The binder covers a stretch of β-sheet and its bordering loops on RelE, the mRNA-degrading toxin of a RelBE toxin-antitoxin system from Pseudonocardiaceae. This surface has a hydrophobic middle and a rim of polar and charged side chains.

Target sequence: MYDITTDGEVEAQIDALPAELLPYLAQLFDVLELVPWNSDPYNEALPGGIMRKLLFGPTGRTAEAIFLIVEDQQRVDILRITWIHGTVNFPV

The starting design is a 93-residue minibinder that meets this surface with its first two helices.

Starting sequence: MSRNEQIIGYLIEELKYNLPQADIDREKVVRDFVEVGEIIVRSMRRAGADLEILDELEEALSREDITYDEVVKIYDIFKPLYPELVERSRRRQ

Co-folded model of the target and the binder:
């Protein structure tokens, strides 16, 4: 089981999230605690890279978490949470 | 063999892959470097890193006019400092 860490900047980003997103963030943390490698690489050219990303949130209100997996420490460092806004760039 | 070495190894791999993309979009290479570098510095400082080269990296990243040539110089500084990370990557696969 991995330890999830944050810092003051990430905590501020979490506090700025709409309350609707908080249950989805909790689910994201559950995934990261158990299977953090079940995620997307930050750079597709580096599929085994330790910098990862995951989307979370309901349809039309997506956020993205960027994190590092520090395997030797069994730790996941949350580095940035970005709200992509409720406006989706539709594939219409 | 530490978490700092893993993180710096990732920065080196990121730059190694991204620098050739400058033939297509130099500004993107610089932007991606700044974004990744800032994330790396934060993670290493959170882990208690006291490396002198982090001060140099953070100083370079704070400049609004950082150039591609400066990114290449930073890569050249980091590349030889952690040869064991490169060797570990090769042995892994």
């Amino acid at each position: 089981m991995y330890d999830i860490t944050t810092d003051g900047e990430v905590e501020a980003q979490i506090d700025a999230l709409p309350a609707e997103l908080l249950p989805y963030l909790a689910q994201l943390f559950d995934v990261l605690e158990l299977v953090p490698w079940n995620s997307d690489p930050y750079n597709e050219a580096l599929p085994g890279g330790i910098m990862r990303k995951l989307l979370f949130g309901p349809t039309g209100r997506t956020a993205e978490a960027i994190f590092l997996i520090v395997e030797d420490q069994q730790r996941v460092d949350i580095l940035r949470i970005t709200w992509i806004h409720g406006t989706v760039n539709f594939p219409v | 063999m530490s978490r700092n070495e893993q993180i710096i190894g990732y920065l080196i791999e990121e730059l190694k892959y991204n620098l050739p993309q400058a033939d297509i979009d130099r500004e993107k290479v610089v932007r991606d470097f700044v974004e990744v570098g800032e994330i790396i510095v934060r993670s290493m400082r959170r882990a208690g890193a006291d490396l002198e080269i982090l001060d140099e990296l953070e100083e370079a990243l704070s400049r609004e006019d950082i150039t591609y040539d400066e990114v290449v110089k930073i890569y050249d500084i980091f590349k030889p400092l952690y040869p064991e990370l490169v060797e570990r990557s090769r042995r892994r696969q």

All structures and outcomes here are computed predictions, and experiments might show different effects on binding. Each step makes one or two substitutions in the working design, the best variant so far, and is compared with it.

## Step 1: E13L

What does E13L do in the first helix? It scores below the starting design. Binder Glu13 rests against target Leu46, so leucine looks like a natural partner, but the variant cannot be placed reliably on the target and the cause stays unclear.

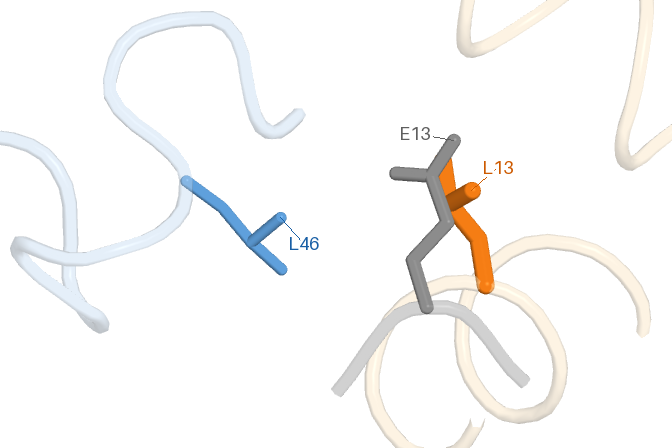
E13L is shown beside target Leu46, with the old side chain gray, the new one orange and the target blue. Dashes in these pictures mark polar contacts in a single prediction; the discussion ignores those that don't recur across predictions.

## Step 2: Y10F

How does Y10F, which removes a hydroxyl, fare? This variant scores below the start. Binder Tyr10 lies against target Leu46, Gly49, Ile50 and Met51. The hydroxyl may suit this loop edge, though phenylalanine yields no dependable pose to confirm that.

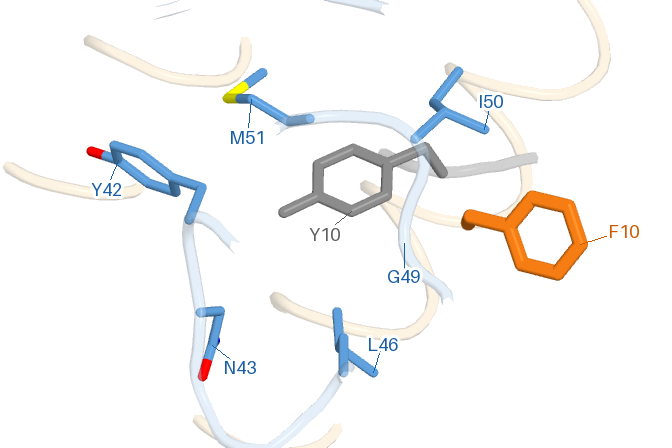
Y10F is overlaid on the earlier pose, near target Leu46, Gly49, Ile50 and Met51.

## Step 3: I40M

What follows from I40M in the second helix? It scores below the start. Binder Ile40 only grazes target Met51, and the variant's placement is uncertain, so contacts offer no explanation.

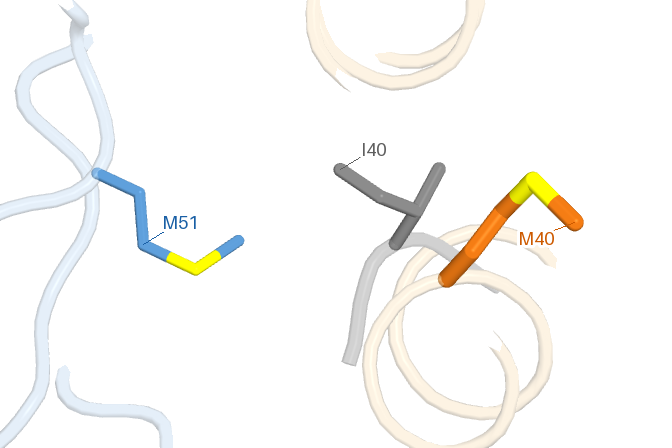
I40M appears next to target Met51.

## Step 4: V36M

Does the longer side chain of V36M suit this site? The result scores below the start. Binder Val36 sits against target Tyr42, whereas the methionine variant finds no convincing position. The space may favor a compact side chain.

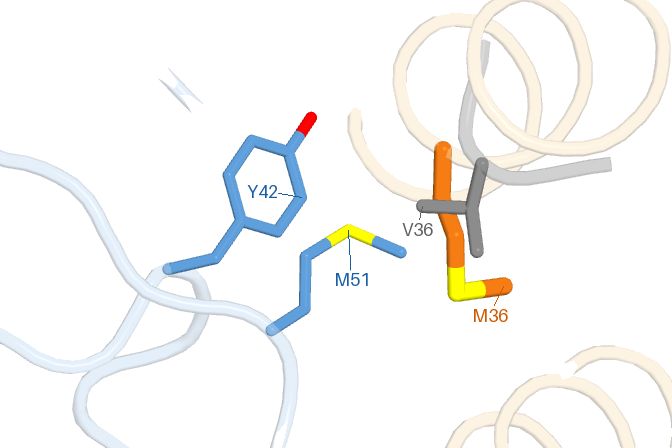
V36M is shown with target Tyr42 and Met51.

## Step 5: R46N/R92E

What happens when R46N/R92E replaces two arginines? The pair scores above the start and becomes the working design.

Binder Arg46 forms a salt bridge with target Asp7, touches Thr6, and hydrogen-bonds to Thr5 and the Ile78 backbone. The shorter Asn46 hydrogen-bonds to target Asp7 and Glu9, and binder Arg3 gains contact with target Leu68. Binder position 92, in the fourth helix, has no lasting contact either way. A small amide may fit this acidic rim well, but neither substitution is tested alone.

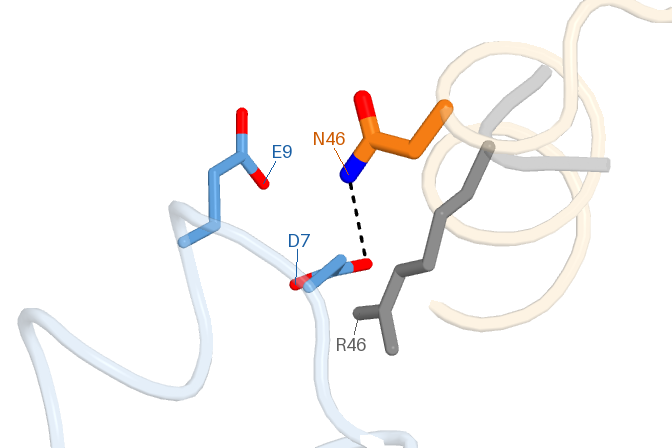
R46N is shown near target Asp7 and Glu9, with the old binder overlaid on the new pose.

## Step 6: I7M

How does I7M in the first helix compare? It scores above the working design and is carried forward. Binder Ile7 contacts target Leu68, while Met7 reaches both Leu68 and Leu79. Its longer, flexible chain probably covers more of the hydrophobic sheet.

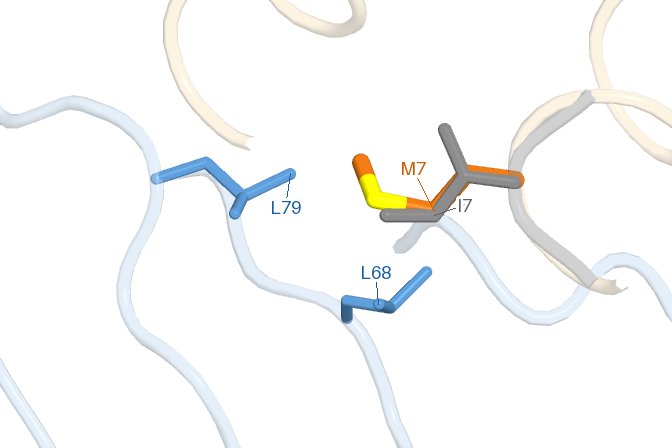
I7M is drawn with target Leu68 and Leu79.

## Step 7: Y17E/N46Q

What comes of Y17E/N46Q, one substitution in each contacting helix? Together they score far below the working design. Binder Glu17 still touches target Leu46, but puts a charge where a ring lay. Binder Gln46 touches target Asp7 without asparagine's hydrogen bond, and binder Ile39 loses target Tyr42 and Met51. Either substitution could be responsible.

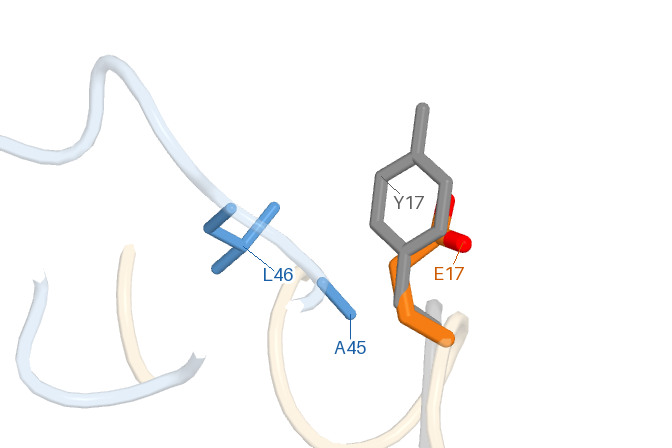
Y17E appears beside target Ala45 and Leu46.

## Step 8: M1Y

Does M1Y at the binder's tip matter? It scores below the working design. Binder Met1 brushes target Asp72, and tyrosine brushes target Gln73 instead. Contacts elsewhere are both gained and lost, leaving no clear cause.

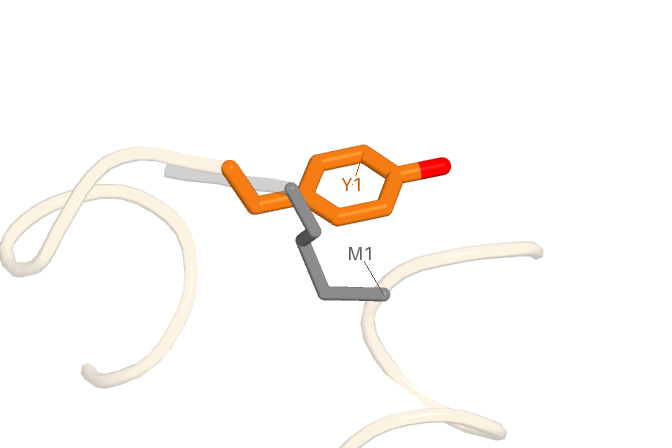
M1Y is shown with no target residue close enough to draw.

## Step 9: N46H/R91T

Where does N46H/R91T land? It scores below the working design. Binder His46 leans on target Asp7 but lacks the hydrogen bond of Asn46, while binder position 91 makes no persistent contact. The lost bond may matter, as with glutamine, though the second substitution again prevents a firm assignment.

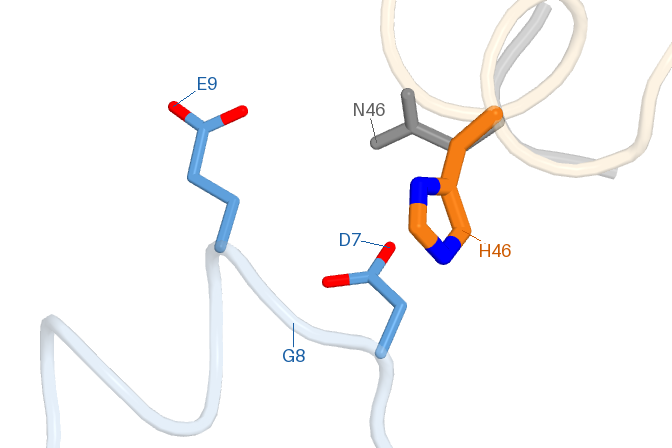
N46H is drawn with target Asp7, Gly8 and Glu9.

## Step 10: R42P

What is the effect of R42P in the second helix? The variant scores far below the working design. Binder Arg42 forms a salt bridge with target Glu9, which proline hardly reaches, and binder Glu14 and Asn18 lose their contacts with target Asn43. Proline lacks a backbone amide hydrogen, so it may distort the helix as well as removing the charge.

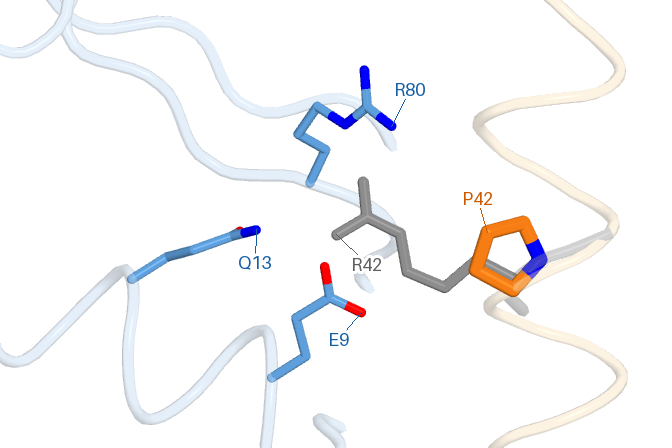
R42P is shown with target Glu9, Gln13 and Arg80.

## Step 11: N18H/I39A

How does the design respond to N18H/I39A? This pair scores far below the working design. Binder Asn18 hydrogen-bonds to target Asn43, and binder Ile39 nestles among target Tyr42, Met51, Leu79 and Arg80. The variant has no trustworthy pose. Alanine plausibly leaves a hydrophobic gap, but the histidine could also contribute.

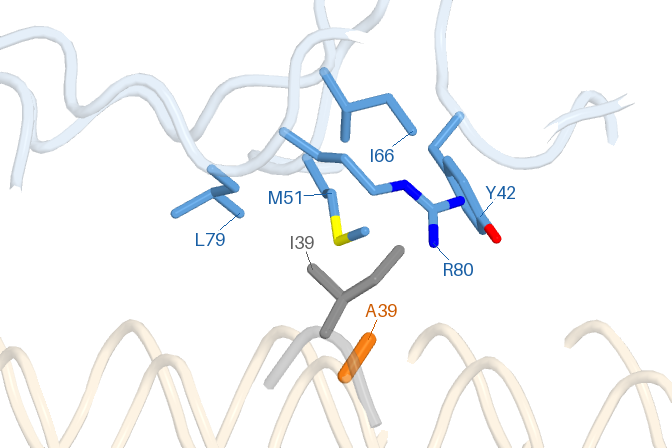
I39A is overlaid on the earlier pose, among target Tyr42, Met51, Ile66, Leu79 and Arg80.

## Step 12: M1N

What about a polar tip, with M1N? It scores about level with the working design and is not kept. Binder position 1 gives up its faint touch on target Asp72, while binder Ser2 gains a hydrogen bond to that residue, perhaps an even trade.

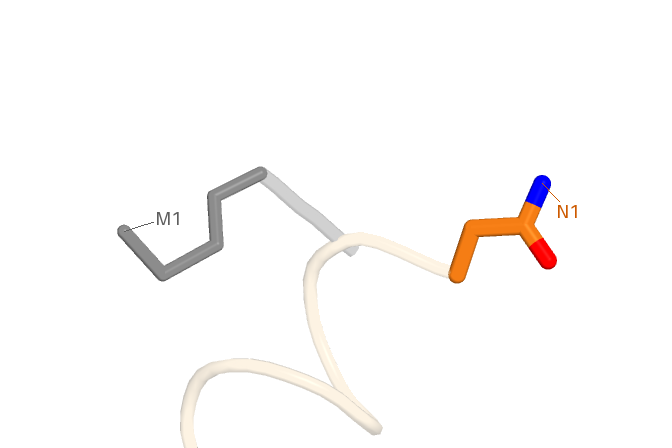
M1N is shown with the old binder overlaid on the new pose and no target residue nearby.

## Step 13: Q6E

How does the added charge of Q6E play out? It scores below the working design. Binder Gln6, in the first helix, lightly touches target Ile50, Ile69, Val70 and Asp72, of which glutamate retains only Ile50. A negative charge may be unwelcome near these nonpolar and acidic groups.

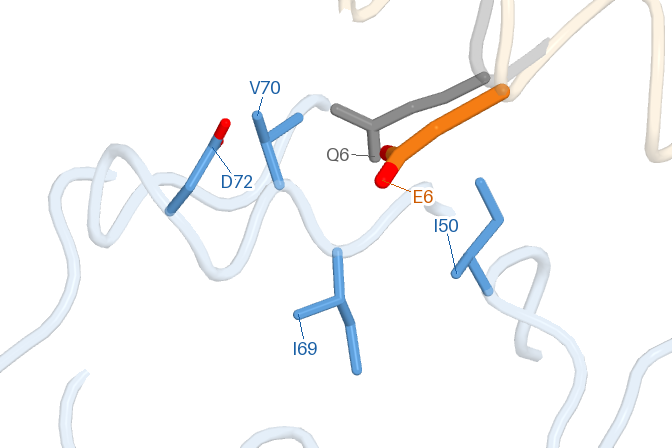
Q6E appears with target Ile50, Ile69, Val70 and Asp72.

## Step 14: Y17D

What does Y17D do on its own? It scores far below the working design. Binder Tyr17 covers target Leu46, and the aspartate variant cannot be positioned with confidence. Together with step 7, this suggests that an aromatic ring suits this nonpolar loop surface better than an acid does.

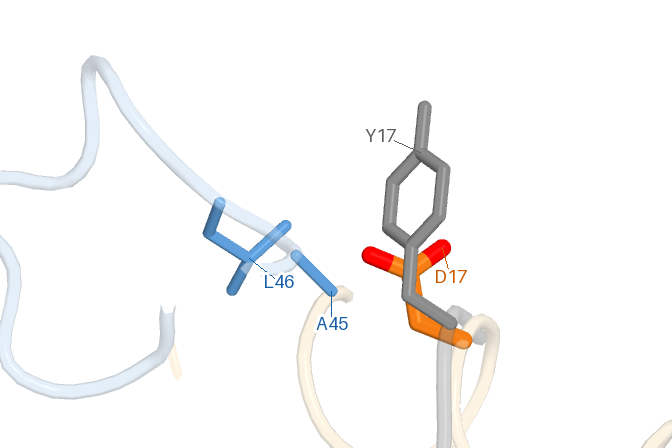
Y17D is drawn beside target Ala45 and Leu46.

## Step 15: S43I

What happens when S43I adds bulk to the second helix? The variant scores far above the working design and replaces it.

Binder Ser43 just reaches target Leu79, and Ile43 only skims target Asp7, so local contacts explain little. The whole pose shifts, however. Binder Arg3 now lies against target Thr5 and Arg75, and binder Gln6 hydrogen-bonds to that arginine. In exchange, binder Arg3 loses its salt bridge to target Asp77, and binder Met7 and Tyr10 leave target Leu79 and Leu46, respectively. The benefit may come from this reseating.

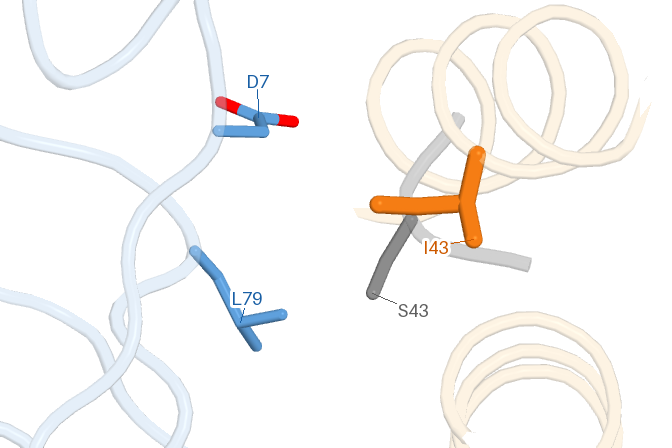
S43I is shown with target Asp7 and Leu79.

## Step 16: Q6V

How does Q6V fare in this new pose? It scores far below the working design. Valine cannot make the hydrogen bond from binder Gln6 to target Arg75 and finds no stable partner. Binder Arg3 regains its salt bridge, but binder Tyr10 and Leu11 lose target Leu68 and Leu79, respectively. Glutamine may therefore help seat the first helix.

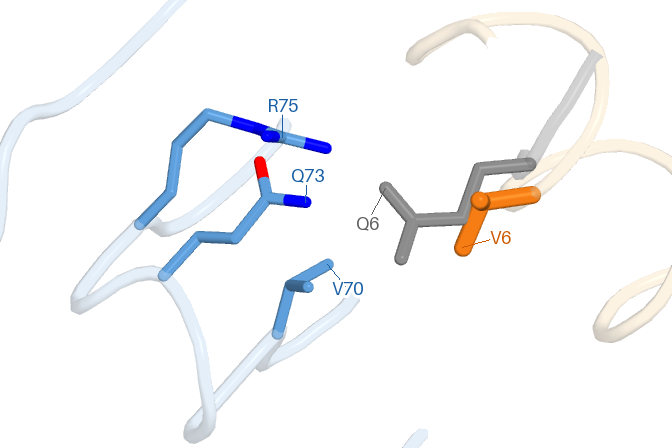
Q6V appears with target Val70, Gln73 and Arg75.

## Step 17: Q21V

Does Q21V, late in the first helix, make a difference? It scores below the working design. Binder Gln21 brushes target Asn43 and Ala45, whereas valine holds no contact, and binder Leu11 loses target Leu79. Valine's weaker preference for helices might contribute.

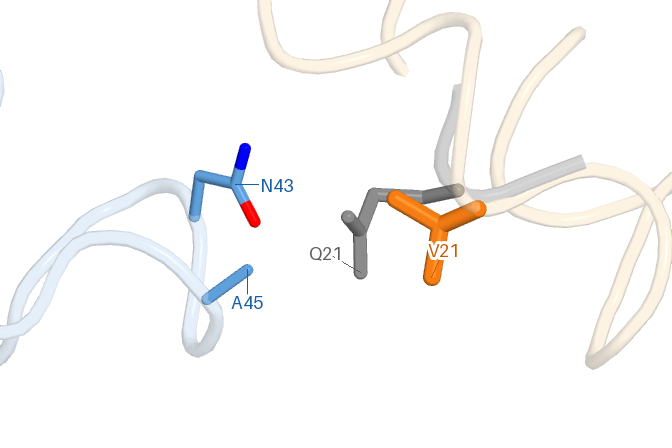
Q21V is drawn near target Asn43 and Ala45.

## The final design

The best design comes from step 15. It carries I7M/S43I/R46N/R92E, scores far above the start and has a confidently predicted interface.

Final sequence: MSRNEQMIGYLIEELKYNLPQADIDREKVVRDFVEVGEIIVRIMRNAGADLEILDELEEALSREDITYDEVVKIYDIFKPLYPELVERSRREQ

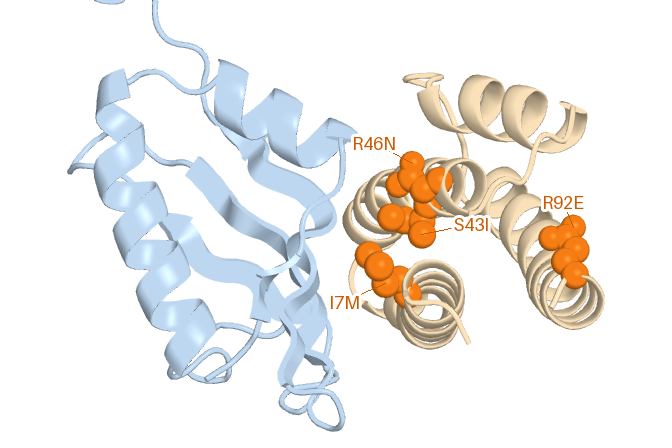
The final complex shows the target in pale blue and the binder in pale orange, with side chains that differ from the start as orange spheres.

## What this target wants

The predictions favor nonpolar cover for the middle of the site. Binder Met7, Tyr10, Leu11, Val36 and Ile39 together cover target Tyr42, Ile50, Met51, Leu68 and Leu79, while the ring of binder Tyr17 meets target Leu46. Isoleucine is favored at binder position 43, apparently through its effect on the pose.

At the rim, they favor matched polar partners: binder Gln6 for target Arg75, binder Arg42 and Asn46 for target Asp7, and binder Glu35 and Glu38 for target Arg80. Support for Asn46 comes only from paired substitutions, and the two glutamates are never varied.

On the binder, the predictions argue against acids at positions 6 and 17, valine at 6 and 21, proline at 42 and probably alanine at 39. Nonpolar substitutions are no general remedy, since phenylalanine at 10, leucine at 13 and methionine at 36 or 40 are all disfavored.